A tryptophan on a surface loop stands out at this site on a macro domain-containing protein from Enterobacterales. Two more tryptophans and several other nonpolar residues lie on loops around it. All structures and binding changes here are computed, not measured in the lab.

Target sequence: MNIVSGDLLSQDTTCIVNPWNMNFIPHWLLLPGGVSGQLKKKAGPAPFREVTHHGLLWPGRAVLTGGGLLNKPIIHVAGLNALWRSSLVIVSRCTIAALNLAEQEGFASVALPLIGAGTGGLTPAKSLSAMKSAVGMSQYRGEVRIVLWSESKEVCLCQQ

Starting binder sequence: SLEAFLEKALDLYKADPKAFKRKHRKRIERLYEKAKDADPEDYSMEELRHMNAVMILYRLLQQ

Predicted structure:
């Protein structure tokens, strides 16, 4: 397991993890500054149309899609409940679910952001601690890379 | 409080969707009418979180 600072969307891993929600955000509520907003700009709408076919995703679930223009697979995790809140249990379940999909698909490497931080209400330290513990319990054989987002761009879900 | 209502309504749906619809339809529909045309720039993050839960609850009424 490697922990790096940088841009999740620029990682050279086989797949990346999108910190998603219960898979129902009205278009007027989608905040442009978050990881998911930046991912949609780079990958285009196709992965997000694909994820909608799964219906509501209760917190802790993960689903796999193609990457559109990003040209690598994306694992979307329901890291927020209906109130956009997270918890250590949700973070742990999301991490395990994402790694199980990555193992099932034979992905050599996975890049994950801090799940449940920012809008989800967890501090980065609490999110990271839960994710590290979940990675330690996982049977995933590939490289796990946890990417700490740069705050200098202010592109997280913490817009005013 | 509104947040307590939203949490209880979600829990009731998981336990008994028919009771959820009977008990909460009117209040969810009123909350939806206020939220559906909202400009997100006019609301705090906490209000937007509540609106998201309202939109999900409204979708659950339609099932």
């Amino acid at each position: 397991m490697n922990i790096v600072s940088g841009d999740l969307l620029s990682q050279d891993t086989t797949c990346i993890v999108n910190p998603w929600n219960m898979n129902f955000i009205p278009h007027w509520l989608l905040l442009p500054g978050g990881v998911s907003g930046q991912l949609k700009k780079k990958a285009g709408p196709a992965p997000f149309r694909e994820v909608t076919h799964h219906g509501l995703l209760w917190p802790g679930r993960a689903v796999l899609t193609g990457g559109g223009l990003l040209n690598k697979p994306i694992i979307h995790v329901a890291g927020l409940n209906a109130l956009w809140r997270s918890s250590l249990v949700i973070v742990s379940r999301c991490t395990i679910a994402a790694l199980n999909l990555a193992e099932q698909e034979g992905f050599a490497s996975v890049a994950l952001p801090l799940i449940g931080a920012g809008t989800g209400g967890l501090t980065p330290a609490k999110s990271l601690s839960a994710m590290k513990s979940a990675v330690g319990m996982s049977q995933y054989r590939g490289e796990v890379r946890i990417v700490l987002w740069s705050e200098s761009k202010e592109v997280c879900l913490c817009q005013q | 409080s509104l947040e307590a209502f939203l949490e209880k309504a979600l829990d009731l749906y998981k336990a008994d969707p028919k009771a959820f619809k009977r008990k909460h339809r009117k209040r969810i529909e009123r909350l939806y009418e206020k939220a559906k045309d909202a400009d997100p720039e006019d609301y705090s993050m906490e209000e937007l979180r509540h609106m998201n839960a309202v939109m999900i609850l409204y979708r659950l009424l339609q099932q």

The binder is a 63-residue helical miniprotein. Its third helix runs across the target's Phe24, Trp28 and the stretch from Ala82 to Arg85, while its first helix reaches the target's Trp58 and Leu83. Each design mutates the reference, meaning the best binder so far, and is compared with it.

## Design 1

Alanine in place of Lys36 and tyrosine in place of Met55 put the binder below the reference in predicted binding. Met55 rests on the target's Pro26 and Trp28, which Lys36 only grazes. The mutant has no reliable pose, so whether tyrosine suits this nonpolar patch stays open.

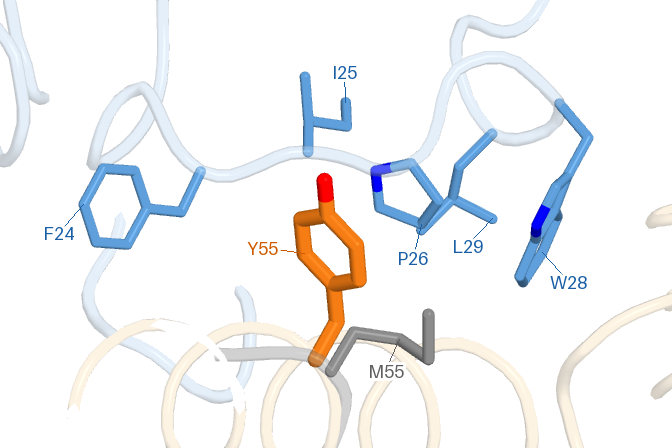
Tyrosine in place of Met55 near the target's Phe24, Pro26 and Trp28, with the old side chain gray, the new one orange and target residues blue. In every panel, a dashed line is a polar contact in that particular model; a bond that most other predictions lack is treated as absent in the text.

## Design 2

Incorporating asparagine in place of Lys14 and isoleucine in place of Leu48 is predicted to reduce affinity sharply. In the reference, Lys14 lies against the target's Trp58, and Leu48 against its Leu29 and Trp84. No dependable complex emerges. Asparagine may be too short, or isoleucine's early branch may fit poorly.

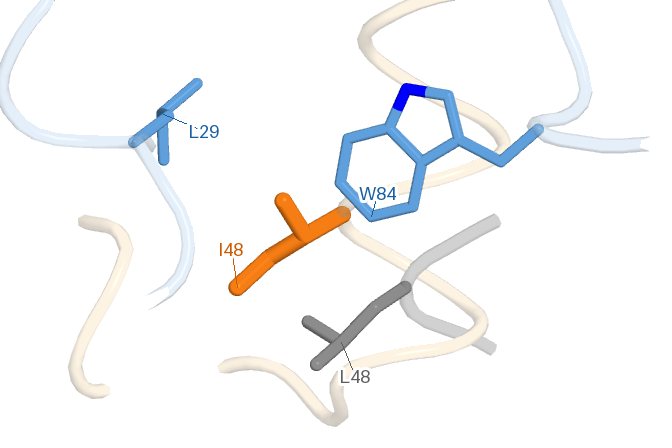
Isoleucine in place of Leu48, beside the target's Leu29 and Trp84.

## Design 3

With phenylalanine in place of Met55 and asparagine in place of Ile56, the modelled binder grips the target far less tightly. Ile56 normally sits among the target's Met22, Phe24 and Ala82. The new pose is uncertain, but a polar amide would plausibly lose water there without finding hydrogen-bond partners.

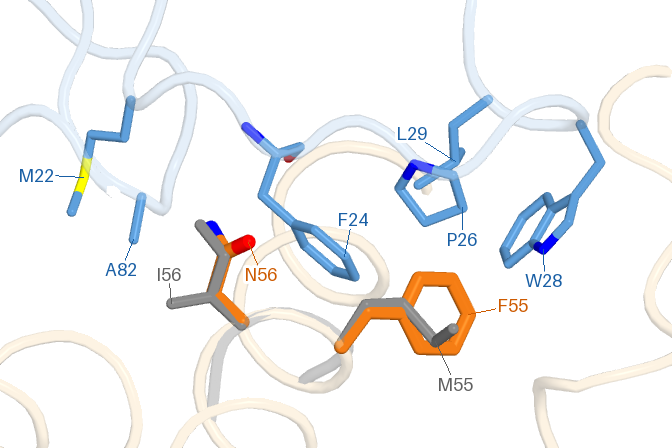
Asparagine in place of Ile56 and phenylalanine in place of Met55, overlaid on the earlier pose by the target's Met22, Phe24, Trp28 and Ala82.

## Design 4

This mutant has phenylalanine in place of Met55 and tyrosine in place of Arg59; predicted binding is enhanced. Phe55 keeps methionine's contacts with the target's Pro26 and Trp28 and adds its Phe24, which Tyr59 touches as arginine did. Both rings probably suit this aromatic surface, though their shares cannot be separated. Phe55 also appears in design 3, pointing to Asn56 as the liability there. Both mutations enter the reference.

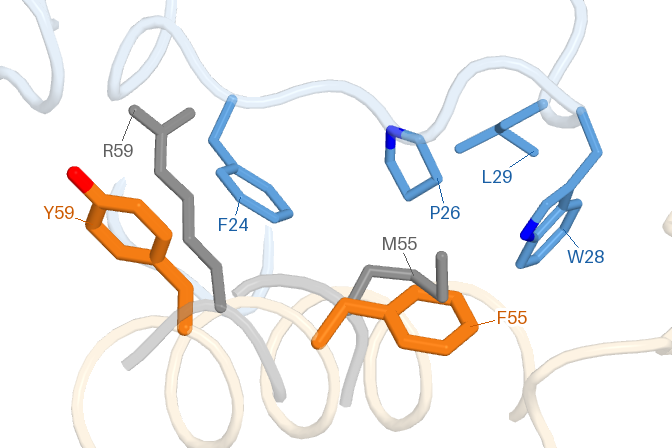
Phenylalanine in place of Met55 and tyrosine in place of Arg59, with the target's Phe24, Pro26 and Trp28.

## Design 5

In silico, affinity declines steeply with phenylalanine in place of Arg49 and methionine in place of Ile56. Arg49 lies along the target's Leu83 and Trp84 and hydrogen-bonds to the backbone of that leucine, despite the like charge of the target's Arg85 nearby. A phenyl ring cannot donate that bond, and flexible methionine may fill Ile56's niche less well. The mutant finds no convincing pose.

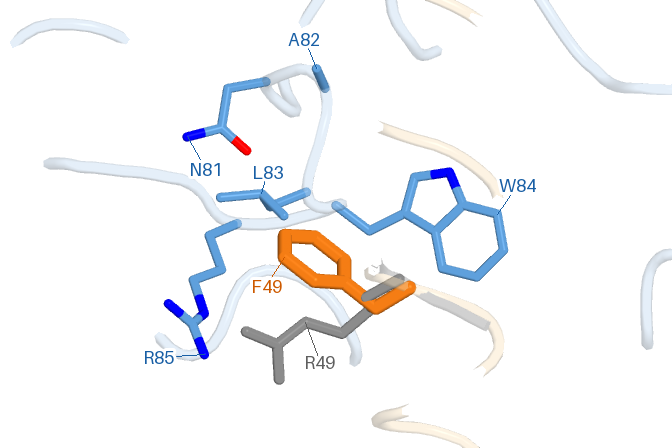
Phenylalanine in place of Arg49, overlaid on the earlier pose by the target's Leu83, Trp84 and Arg85.

## Design 6

Isoleucine in place of Leu10, tyrosine in place of His24 and leucine in place of Ala38 rank far below the reference in predicted binding. Position 10 moves from the target's Ala82 to its Trp58, while neither other new side chain makes a lasting contact. The binder's Glu7 leaves the target's Leu83, Leu48 leaves its Trp84, and Ala53 loses a backbone hydrogen bond to its Ala82. These scattered losses suggest that the whole binder shifts.

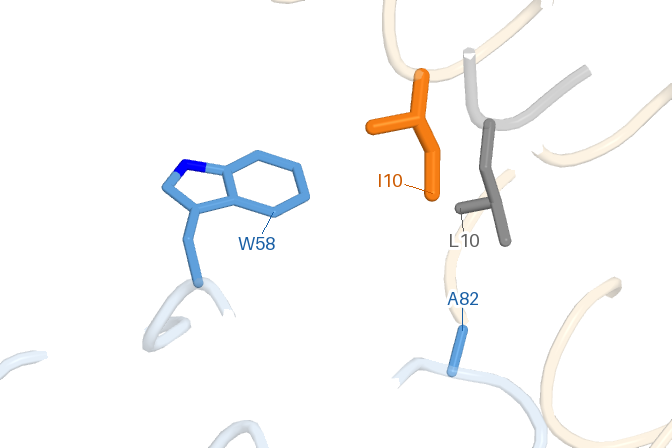
Isoleucine in place of Leu10, with the target's Trp58 and Ala82.

## Design 7

Introducing valine in place of Met45, methionine in place of Phe55 and aspartate in place of Ile56 is expected to cut affinity severely. Valine shortens a side chain that reaches the target's Trp84, and methionine undoes the ring at 55. Aspartate brings a charge to the nonpolar niche by the target's Met22 and Phe24, probably the harshest change, although there is no trustworthy pose to check.

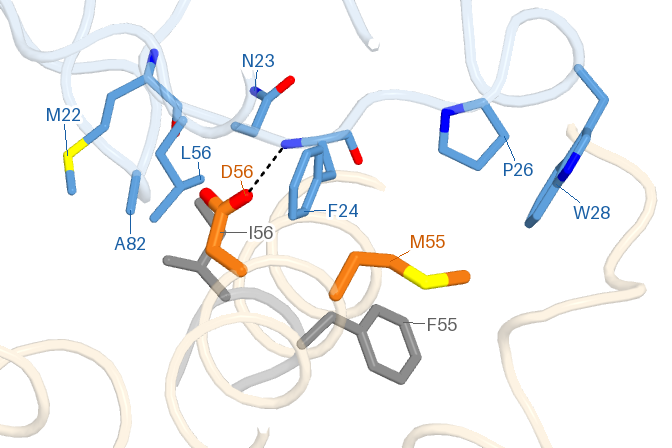
Aspartate in place of Ile56 and methionine in place of Phe55, near the target's Met22, Phe24, Trp28 and Ala82.

## Design 8

The form with arginine in place of Lys36 and lysine in place of Arg49 is predicted to hold the target much less tightly. Both mutations preserve charge, yet the pose becomes unreliable. Lys36 only brushes the target's Trp28, so suspicion falls on position 49, where lysine lacks the flat guanidinium group that may be needed to bond with the target's Leu83 backbone.

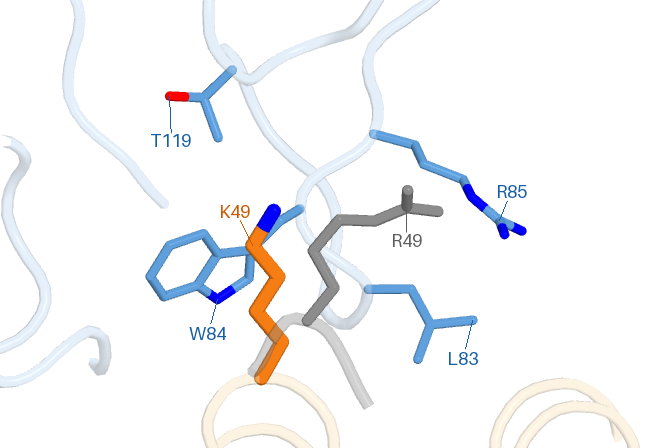
Lysine in place of Arg49, near the target's Leu83, Trp84, Arg85 and Thr119.

## Design 9

Here glutamine is in place of Lys14 and glutamate in place of Lys18; computed binding is strengthened. Gln14 lies against the target's Trp58 just as lysine did, and position 18, on the second helix, stays clear of the target. The contacts do not explain the gain, which might come from the lower positive charge. Both mutations are carried forward.

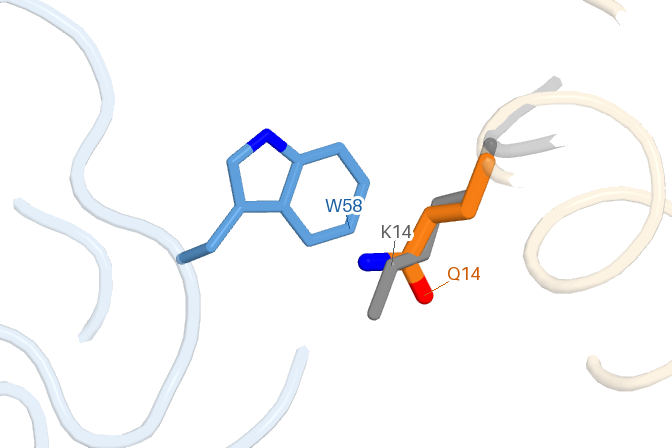
Glutamine in place of Lys14, beside the target's Trp58.

## Design 10

Modelled affinity drops far below the reference's with tyrosine in place of Glu3, isoleucine in place of Arg49 and isoleucine in place of Phe55. Tyr3 trades a salt bridge with the target's Arg85 for a hydrogen bond. Ile49 still touches the target's Leu83 and Trp84 but loses the backbone bond, and Ile55 makes no lasting contact. The binder's Asn52 switches its backbone partner from the target's Ala82 to its Phe24, suggesting that the helix has slipped.

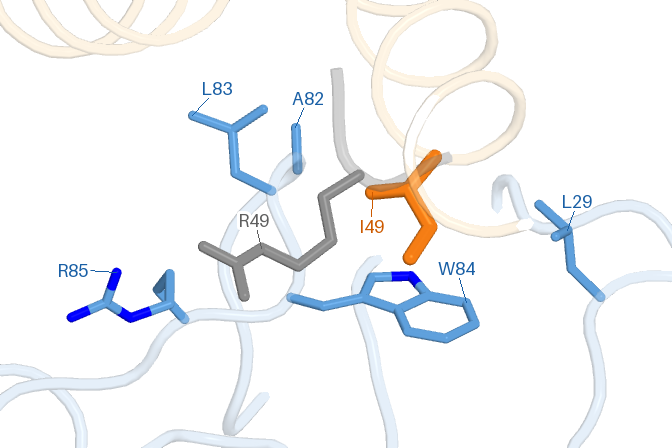
Isoleucine in place of Arg49, with the target's Leu83, Trp84 and Arg85.

## Design 11

Prediction places the binder with lysine in place of Glu7 and valine in place of Phe55 well below the reference. Val55 touches the target's Phe24 but no longer its Pro26 or Trp28, and seems too small to span them. Lys7 keeps the contact with the target's Leu83, but the binder's Glu3 loses both that residue and its salt bridge to the target's Arg85.

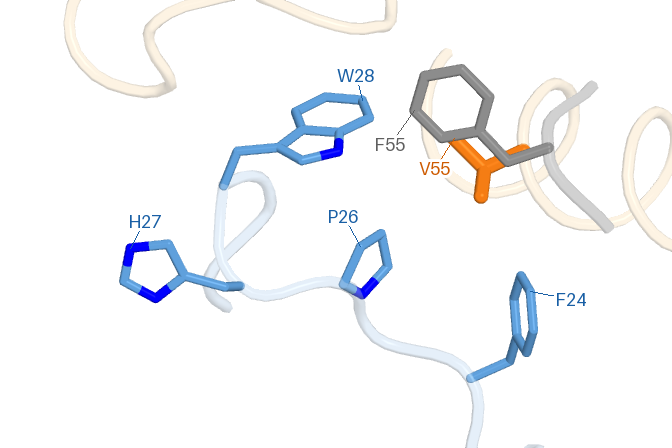
Valine in place of Phe55, near the target's Phe24, Pro26 and Trp28.

## Design 12

Incorporating isoleucine in place of Pro40 and leucine in place of Met51 is predicted to lower affinity greatly. Pro40, in a binder loop, rests on the target's Trp28, which Met51 skims. Their replacements meet the target's Leu29 and Ile25 instead, and the binder's Ala53 loses its backbone bond to the target's Ala82. Proline's rigid ring may help hold the loop against the tryptophan.

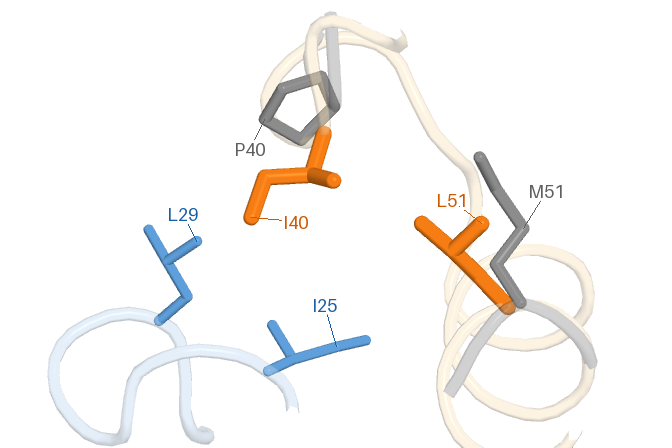
Isoleucine in place of Pro40 and leucine in place of Met51 by the target's Ile25 and Leu29, with the old binder overlaid on the new pose.

## Design 13

With glutamate in place of Gln14, aspartate in place of Pro40 and valine in place of Ile56, the computed grip is far looser. Glu14 stays on the target's Trp58, but Asp40 hardly reaches its Trp28, which the binder's Phe55 also loses. Val56 keeps the target's Met22 and Ala82 while exchanging its Phe24 for its Leu56. Even this small trim may reseat the helix, though the loop mutation could equally be responsible.

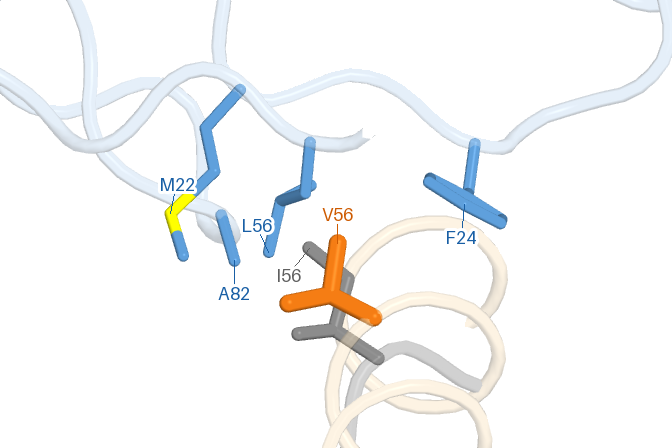
Valine in place of Ile56, among the target's Met22, Phe24, Leu56 and Ala82.

## Design 14

This mutant carries phenylalanine in place of Gln14, glutamine in place of Met51 and aspartate in place of Phe55; predicted binding is greatly diminished. Phe14 touches the target's Trp58, and Gln51 its Trp28. Asp55 hydrogen-bonds to the target's Trp28 and keeps its Phe24, but gives up packing against its Pro26 and Trp28. The binder's Ile56 and Leu60 also lose contacts. A hydrogen bond seems a poor trade for the ring's broad nonpolar face.

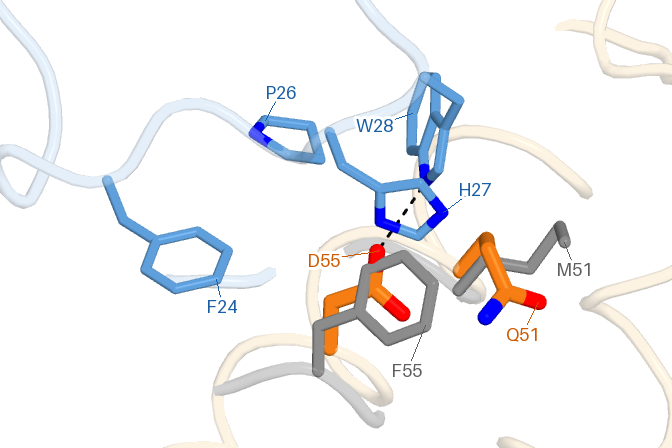
Aspartate in place of Phe55 and glutamine in place of Met51, with the target's Phe24, Pro26 and Trp28.

## Design 15

In silico, affinity falls sharply with arginine in place of Lys36 and glutamate in place of Ala53. Ala53 tucks against the target's Ala82 and Leu83, close enough for a backbone-to-backbone hydrogen bond with that alanine. There is probably no room for glutamate. However, no settled pose emerges, and Arg36, shared with design 8, cannot be cleared.

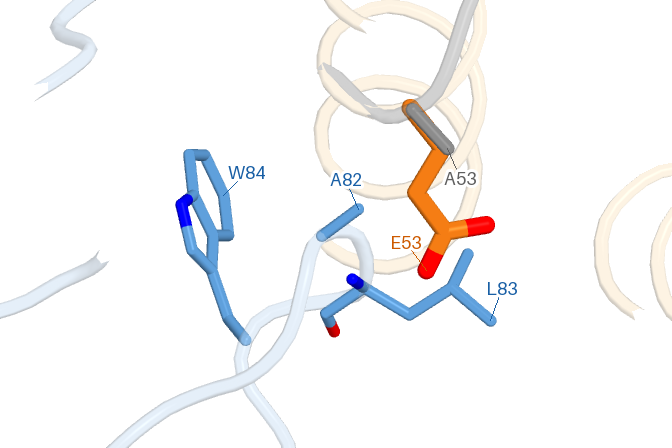
Glutamate in place of Ala53, overlaid on the earlier pose by the target's Ala82, Leu83 and Trp84.

## Design 16

Serine in place of Glu7, glutamine in place of Leu48 and tyrosine in place of Arg49 leave predicted binding far below the reference's. Glu7 normally touches the target's Leu83, Leu48 its Trp28 and Trp84, and Arg49 its Leu83 and Trp84. The mutant cannot be placed reliably. Glutamine makes a greasy contact polar, and tyrosine probably cannot reproduce arginine's backbone bond.

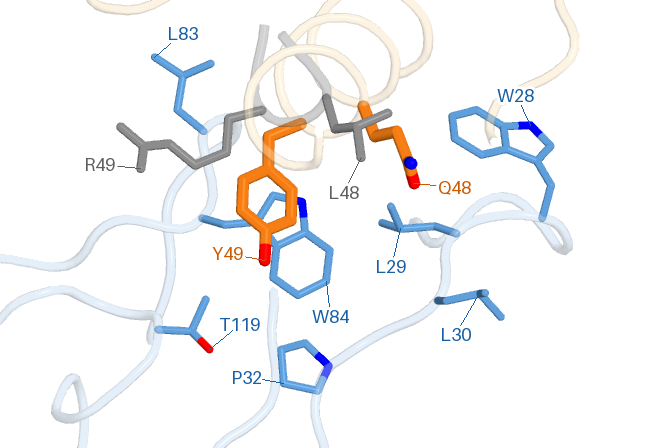
Tyrosine in place of Arg49 and glutamine in place of Leu48, near the target's Trp28, Leu83 and Trp84.

## Design 17

Introducing arginine in place of Ala38 and leucine in place of Pro40 is expected to reduce affinity heavily. Both positions lie in the loop facing the target's Trp28, where Pro40 makes the firmer contact. The pose is again uncertain. Larger side chains may crowd the tryptophan, or the loop may lose its shape without proline.

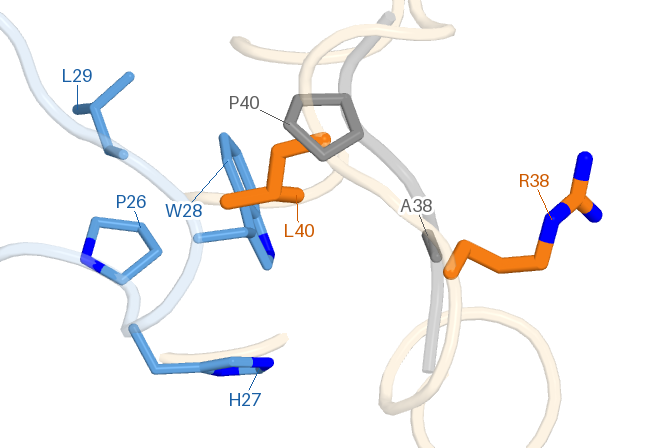
Leucine in place of Pro40 and arginine in place of Ala38, overlaid on the earlier pose by the target's Pro26, Trp28 and Leu29.

## Design 18

The form with isoleucine in place of Leu10, arginine in place of His50 and isoleucine in place of Met51 is predicted to grip the target more tightly. Ile10 keeps the target's Ala82 and adds its Trp58. Ile51 sits against the target's Trp28, which methionine only skimmed, while Arg50, like histidine, just grazes its Leu83. Fuller packing on the two tryptophans is a plausible cause, but Ile10 also appears in design 6, so it guarantees nothing alone. All three mutations are kept.

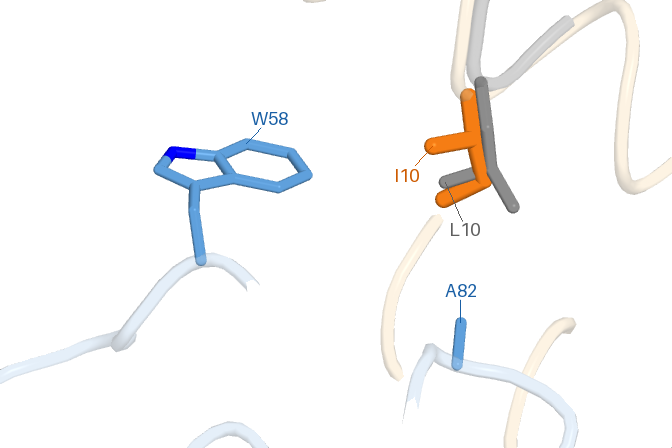
Isoleucine in place of Leu10, next to the target's Trp58 and Ala82.

## What the target wants

Design 18 is the best overall, with a confidently modelled interface and predicted binding far above the starting binder's. It combines Ile10, Gln14, Glu18, Arg50, Ile51, Phe55 and Tyr59.

Final binder sequence: SLEAFLEKAIDLYQADPEAFKRKHRKRIERLYEKAKDADPEDYSMEELRRINAVFILYYLLQQ

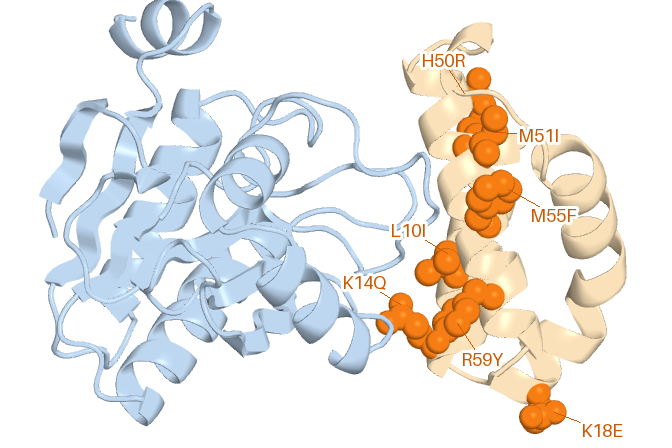
The final complex, with the target pale blue, the binder pale orange and side chains that differ from the start as orange spheres.

The predictions favor a largely nonpolar third helix: phenylalanine at 55 across the target's Phe24, Pro26 and Trp28, tyrosine at 59 on its Phe24, and isoleucine at 56 among its Met22, Phe24 and Ala82. The binder's Pro40 and Ile51 cover the target's Trp28, Met45 and Leu48 its Trp84, and Ile10, Tyr13, Gln14 and Leu60 its Trp58.

They also favor polar anchors on the target's backbone. In the final model, the binder's Arg49 bonds to the backbone of the target's Leu83, Trp84 and Thr119, and Asn52 and the small Ala53 to that of its Ala82. The binder's Glu3 and Glu46 pair with the target's Arg85.

The predictions argue against replacing Arg49, Ile56 or Pro40, even with similar residues, against small or charged side chains at 55, and against bulk at 53. Since every design changes several residues, these preferences are inferences, firmest at 40, 49, 55 and 56, where different substitutions point the same way.